Engineer: The target is a thioesterase domain-containing protein. Its site is an exposed strand with neighbouring helices and loops, met by a 66-residue minibinder.

Target sequence: MTVMTAAAIEEFLDEVFPQRQGTIEGVDEMRATMSLAIEDEHLRPGSCVSGPTLMGLADVCLYVAILAQVGPEPMAVTTDLNCHFLRRARGDRDLIANARIVKLGRRLAVGEVQLFSAGEEAPVALVTATYALPDGD

Starting binder: SYLAVTLNFTEELENPVKVENGLKKDRKLRKKQEKAIAKVHDAFWAENGGDDDAVLEIRFRFKVKQ

Folding the sequences together gives this model.
């Protein structure tokens, strides 16, 4: 069981991060999955998904995994995000993000996210990221 | 040939403060960084899309003001 359900996280994000894109497909211990239906605003010439769209979904997906573990935390911030772009992301498929928290400490959460075009087994991008959590000092 | 392109961004973030807006999380990349990322990402695939050994790396680092 997680501290927050996917529905609770959606409601929380609607309040504190309404400009986020993507839908939470599920959360589990140390994991989250999100999807994004690709629209024209996400595309670049040649009908592939833009870099900012890929990085943005990965970032929010890891945040979702963290919220599921620690509860509502509007002050958690990304401090480092590193993205390896491995393949072009098709514009005619949903974008899928799978996040995994690798280390969850008191002040820092470190995780990884794989991004996929729906229906494809090979990821289009691999992301690592660090979140700073509010200091409890 | 092997190609890894590294692009580093450093962004200073305002410390979340006790005003009502400080509870809202801003995860959106700034338009300037988005434009730079889109340009690099597009150019990378235009040059290297057929190369199985090509990987683009983009890294963002954010510092929170104290």

Analyst: All structures and outcomes here come from computation, not experiment. Each mutant changes the incumbent, the best binder so far, and is compared with it.

Engineer: Would p.Gly22Phe, in the binder's helix, hurt its grip?

Analyst: No, it is predicted to improve it, and the change is kept. Glycine only grazes the target's Met75, whereas phenylalanine rests against it, probably covering exposed hydrophobic surface. The binder's Phe60 also gains contact with target Leu81.

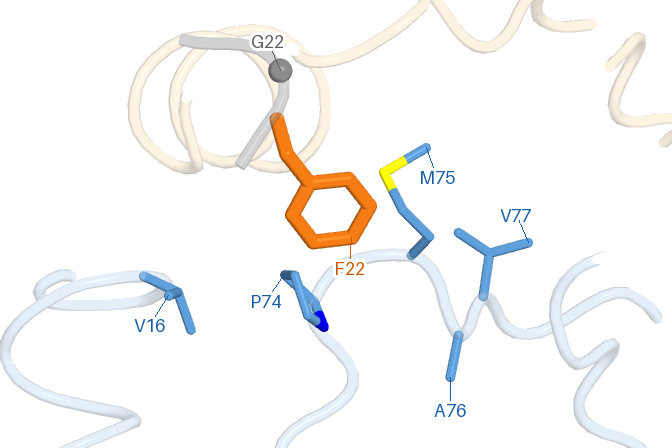
The p.Gly22Phe change, old residue gray and new orange, with target residues including Met75 and Val77 in blue. Dashes in these pictures mark polar contacts in a single prediction; the text counts only contacts that most of the models share.

Engineer: If p.Phe60Val were built, would it beat the incumbent?

Analyst: Most likely, by the predictions, so it carries forward. Position 60 lies in the binder's second strand, which pairs with the target's. Valine keeps the backbone hydrogen bond to target Leu81 but loses the ring's packing there, while binder Arg59 gains contact with target Asp80. A small, strand-favoring residue may fit more easily.

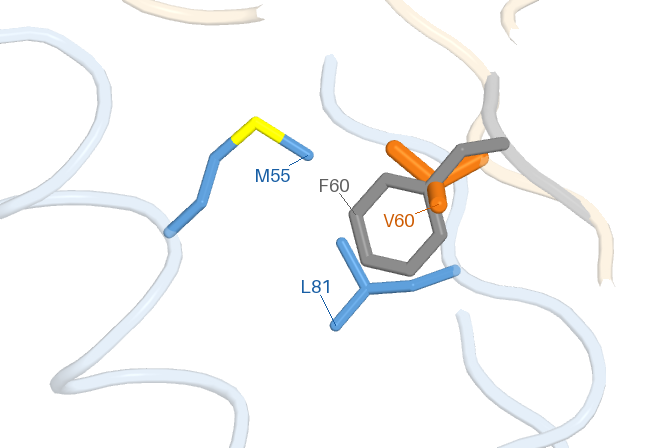
The p.Phe60Val change beside target Met55 and Leu81.

Engineer: Assess whether p.Phe62Thr, further along that strand, damages binding.

Analyst: It doesn't; predicted binding improves greatly, making this the incumbent. The ring's contacts with target Thr78 and Thr79 go, but the backbone bond to Thr79 stays. Binder Glu11 and Val17 now reach target Val77 and Met75, respectively, suggesting that less bulk lets the binder settle closer.

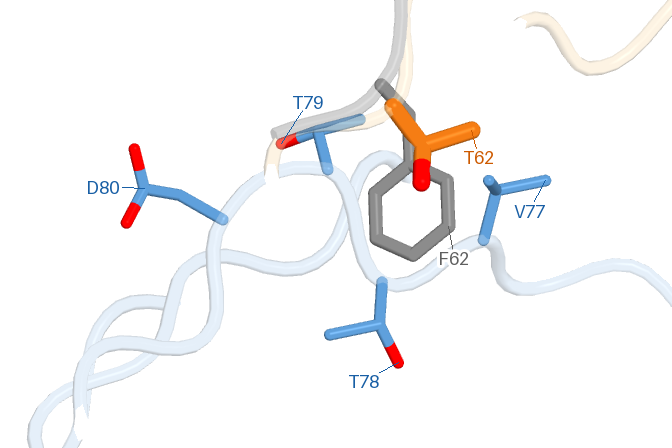
The p.Phe62Thr change beside target Val77 through Asp80.

Engineer: Is the helix mutant p.Ile37Trp a stronger or weaker binder?

Analyst: Weaker, as modelled. Isoleucine fits against target Gly51, Pro52 and Met55, and tryptophan loses Gly51. The indole is probably too large to nestle against that helix.

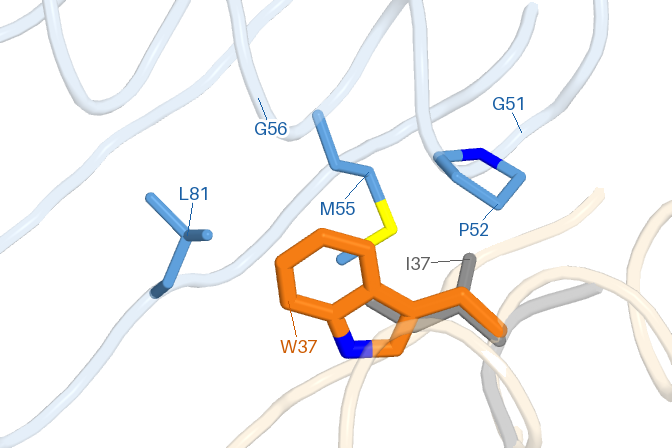
The p.Ile37Trp change near target Gly51, Pro52 and Met55.

Engineer: Would p.Arg59Trp, in the pairing strand, hurt the grip?

Analyst: No, binding is expected to hold steady, so arginine stays. A hydrogen bond replaces the salt bridge to target Asp80, and contact with target Asn82 persists. Binder Tyr2 gains a hydrogen bond to target His84 while Glu11 leaves target Val77, so the trades may cancel.

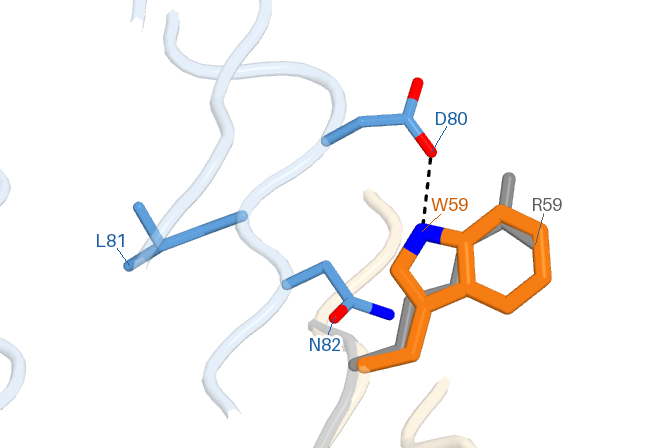
The p.Arg59Trp change beside target Asp80 and Asn82.

Engineer: Would a p.Thr62Pro mutant outdo the incumbent?

Analyst: Probably not; it is predicted to fall far short. Proline has no amide hydrogen and suits strands poorly, which likely explains the lost backbone bond to target Thr79. Binder contacts with target Pro74, Met75 and Val77 also drop away, although others form at target His84 and Leu86.

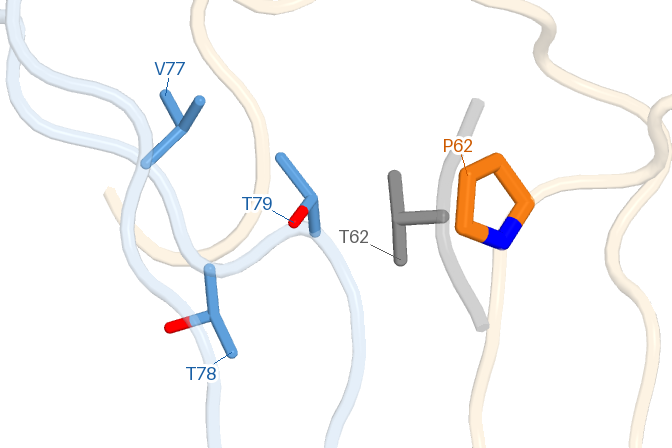
The p.Thr62Pro change beside target Val77, Thr78 and Thr79.

Engineer: Does p.Trp45Glu, late in the helix, damage binding?

Analyst: It doesn't; computed binding is stable, and the incumbent stands. Tryptophan lies against target Arg87 and Arg88. Glutamate instead touches target Cys48 and forms a salt bridge with Arg88, so charge pairing may make up for lost packing.

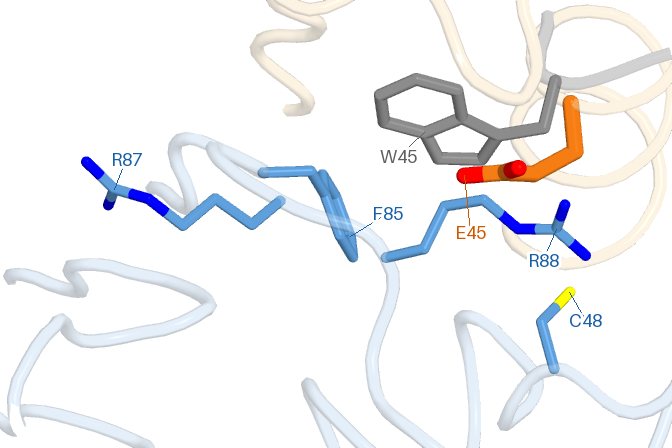
The p.Trp45Glu change near target Cys48, Arg87 and Arg88.

Engineer: Is p.Arg27Glu, earlier in the helix, stronger or weaker?

Analyst: Weaker, in the prediction. Arginine reaches target Gln19, while the shorter, oppositely charged glutamate finds no lasting partner. Binder Glu11, Val17 and Val19 also lose contacts at target Val77 and Met75, suggesting that the surrounding patch loosens.

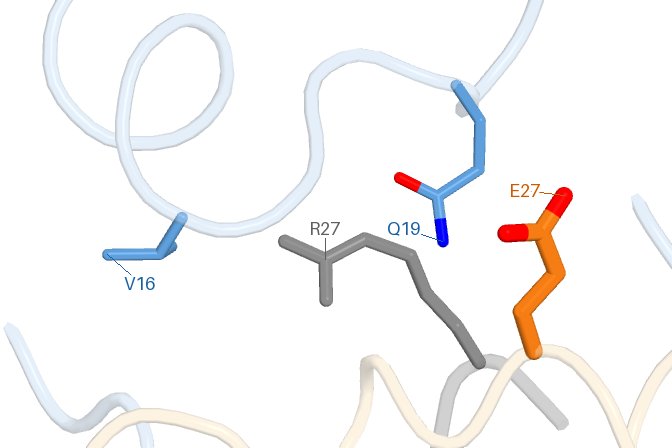
The p.Arg27Glu change near target Val16 and Gln19.

Engineer: Would p.Glu57Gln, in the pairing strand, loosen the binder's hold?

Analyst: No, predicted binding holds, and the incumbent stays. Both side chains hydrogen-bond to target Asn82 and lie against it and His84, so the charge seems dispensable. Binder Glu11 again leaves target Val77.

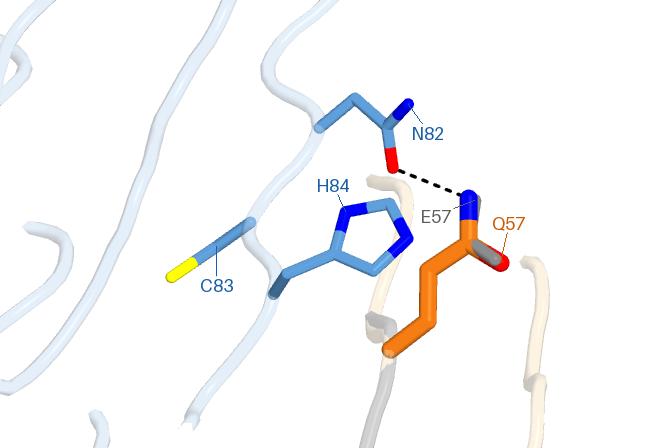
The p.Glu57Gln change beside target Asn82 and His84.

Engineer: Suppose p.Ile58Val were built, one residue along. Would it win?

Analyst: Probably not; they are modelled as even, so isoleucine remains. Valine preserves the packing with target Met55 and Phe85 and the backbone bond to target Cys83. The extra carbon apparently adds little.

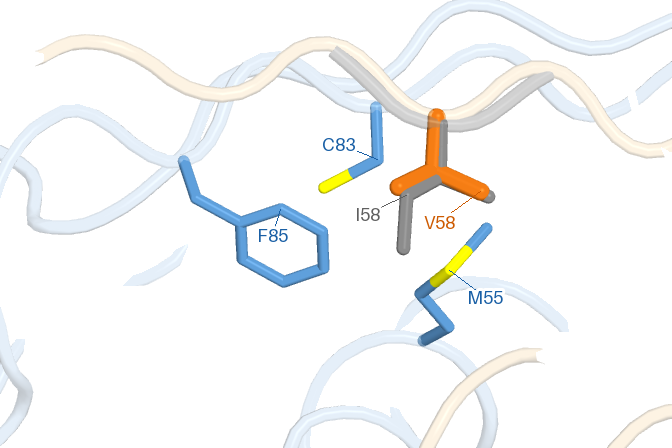
The p.Ile58Val change among target Met55, Cys83 and Phe85.

Engineer: Assess whether p.Glu34Ile, in mid-helix, harms binding.

Analyst: It does; predicted binding suffers badly. Glutamate sits against target Pro52, but the mutant cannot be placed reliably on the target. Its contacts are therefore uncertain and cannot explain the drop.

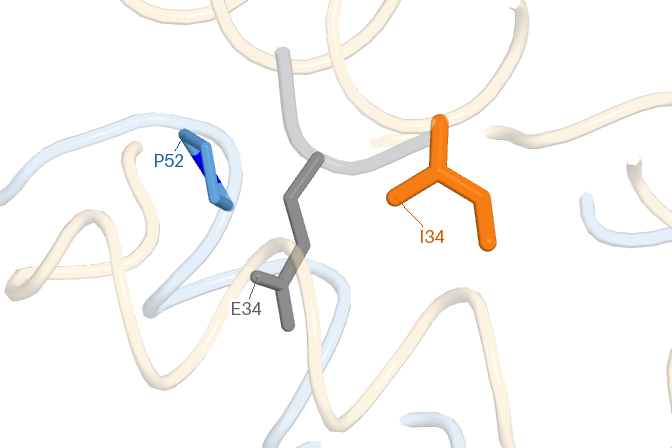
The p.Glu34Ile mutant laid onto the incumbent's pose, beside target Pro52.

Engineer: Is p.Val17Leu, in a binder loop, stronger or weaker?

Analyst: Neither; it is computed to be about on par, and valine stays. Both touch target Met75, which seems to accept either aliphatic shape.

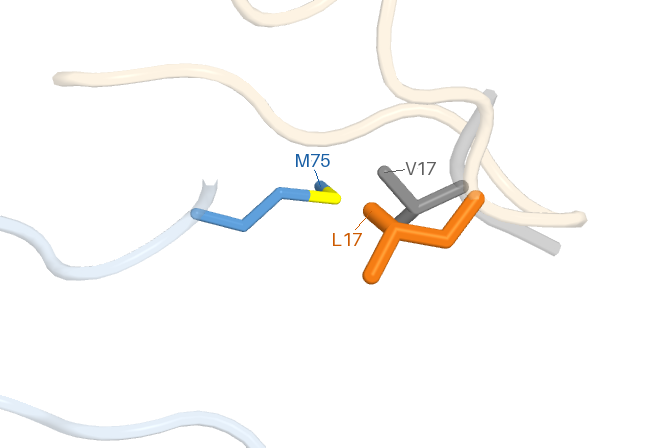
The p.Val17Leu change beside target Met75.

Engineer: Would p.Val60Ile hurt the grip?

Analyst: Yes, it is expected to weaken binding. The backbone bond to target Leu81 is unchanged, so the contacts offer no explanation. Since valine also beats phenylalanine, space here may be tight.

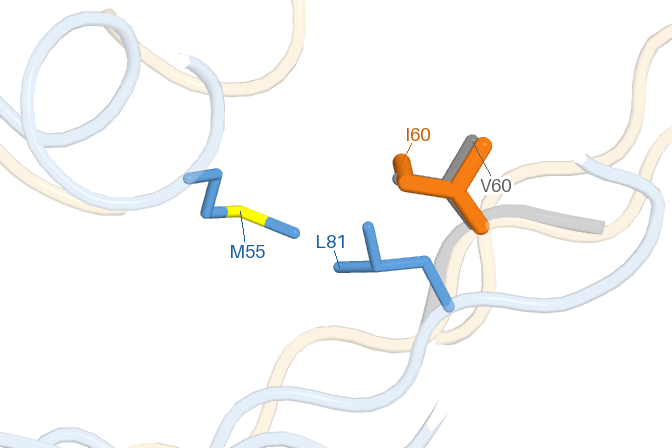
The p.Val60Ile change beside target Met55 and Leu81.

Engineer: If built, would p.Glu57Phe beat the incumbent?

Analyst: Probably not; the predictions put them level, so glutamate stays. The ring lies across target Asn82, Cys83 and His84 but gives up the hydrogen bond to Asn82, which also loses contact with binder Arg59. Broader packing may offset those losses.

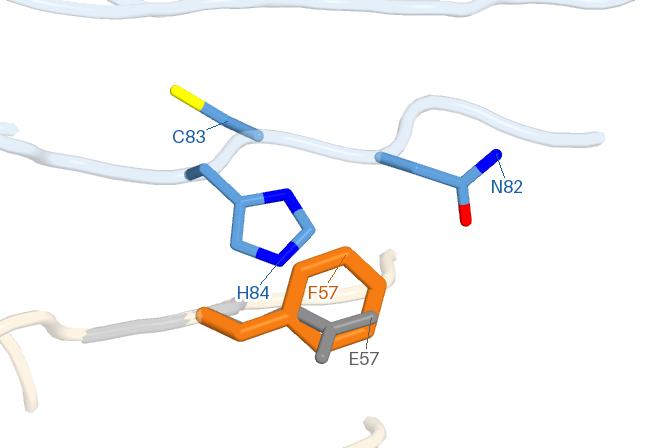
The p.Glu57Phe change beside target Asn82, Cys83 and His84.

Engineer: Does p.Thr62Asn damage binding?

Analyst: It does; modelled binding suffers. Asparagine keeps the backbone bond to target Thr79, adds packing there and hydrogen-bonds to the backbone of target Thr78, while binder Glu11 leaves target Val77. Threonine's greater preference for strands may matter more than the added contacts.

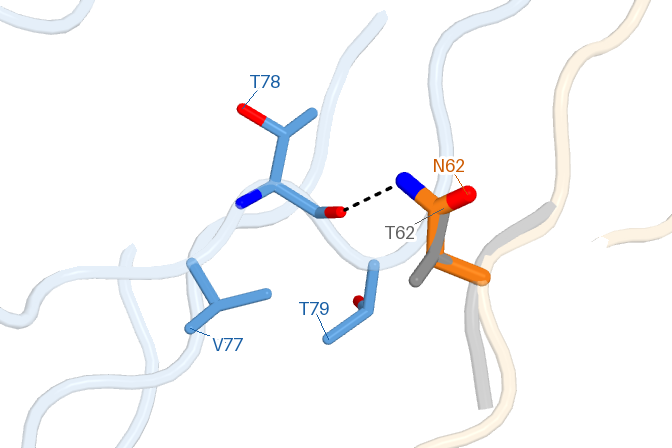
The p.Thr62Asn change beside target Val77, Thr78 and Thr79.

Engineer: Is p.Phe22Ile stronger or weaker than the incumbent?

Analyst: Weaker, by prediction. In the incumbent, phenylalanine spans target Met75 and Val77, whereas isoleucine reaches only Met75. Binder Glu11 and Val19 lose contacts with that patch too, so hydrophobicity without the ring's reach seems insufficient.

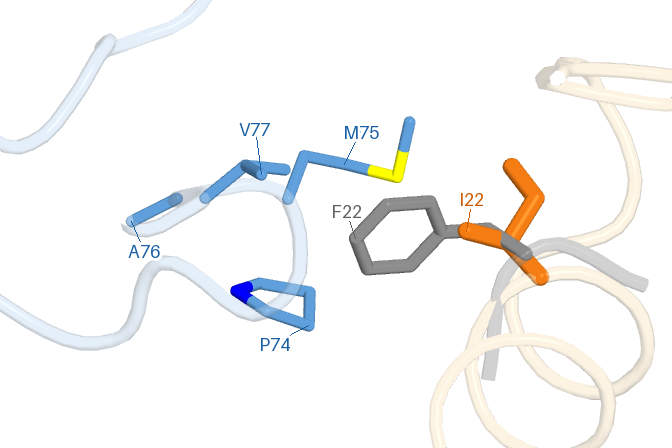
The p.Phe22Ile change beside target Pro74 through Val77.

Engineer: Would p.Ile58Tyr hurt the binder's hold?

Analyst: Yes, computed binding weakens. Tyrosine keeps the contacts with target Met55, Cys83 and Phe85, but others shift. Binder His41 and Arg59 lose packing with target Ser50 and Asp80, while binder Ile37 and Trp45 gain it with target Phe85 and Leu86. The larger, more polar ring may crowd this hydrophobic patch.

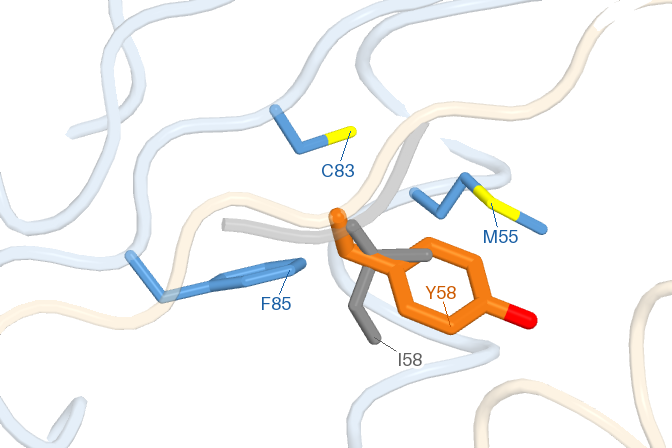
The p.Ile58Tyr change among target Met55, Cys83 and Phe85.

Engineer: Assuming the helix mutant p.Asp42Gln were built, would it come out ahead?

Analyst: Probably not; they are predicted to be even, so aspartate remains. Glutamine loses the salt bridge to target Arg44 but still touches it and adds target Pro45, perhaps compensating. Binder Trp45 trades target Arg87 for Arg44.

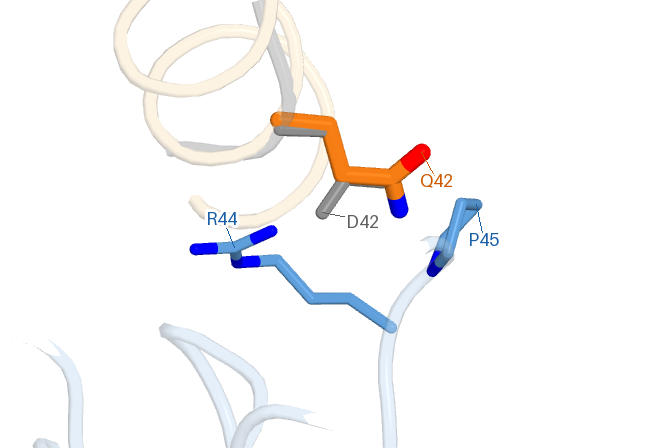
The p.Asp42Gln change beside target Arg44 and Pro45.

Engineer: Which design is best overall?

Analyst: The one carrying p.Gly22Phe/p.Phe60Val/p.Phe62Thr. It is predicted to bind far better than the start, with a confidently modelled interface.

Final binder: SYLAVTLNFTEELENPVKVENFLKKDRKLRKKQEKAIAKVHDAFWAENGGDDDAVLEIRVRTKVKQ

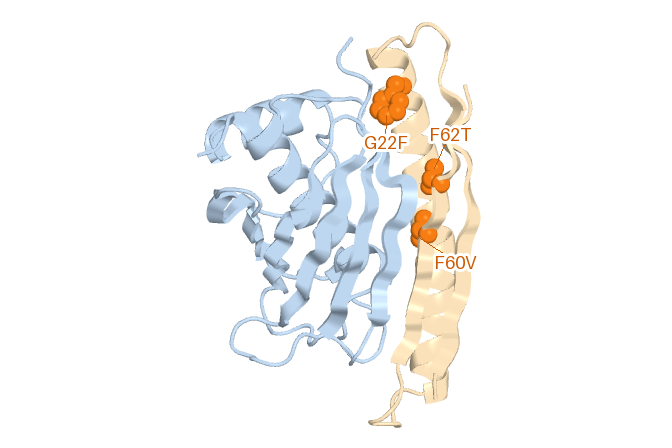
The whole final complex, target pale blue and binder pale orange, with side chains that differ from the start as orange spheres.

Engineer: What does this target want from a binder?

Analyst: The predictions favor a strand whose positions 56, 58, 60 and 62 make backbone bonds to target Phe85, Cys83, Leu81 and Thr79. Compact, beta-branched residues suit it: isoleucine or valine at 58, valine at 60 and threonine at 62.

On the binder's helix, they favor an aromatic ring at 22 over target Met75 and Val77, arginine at 27 by target Gln19, and Glu34 and Ile37 against target Pro52. Binder Arg30 forms a salt bridge with target Asp59, and binder His41 hydrogen-bonds to target Gly51, though no mutant tests either. Binder positions 17, 42, 45, 57 and 59 tolerate the alternatives tried.

The predictions argue against extra bulk at binder positions 37, 58 and 60, against phenylalanine, asparagine and especially proline at 62, and against glycine or isoleucine at 22, glutamate at 27 and isoleucine at 34.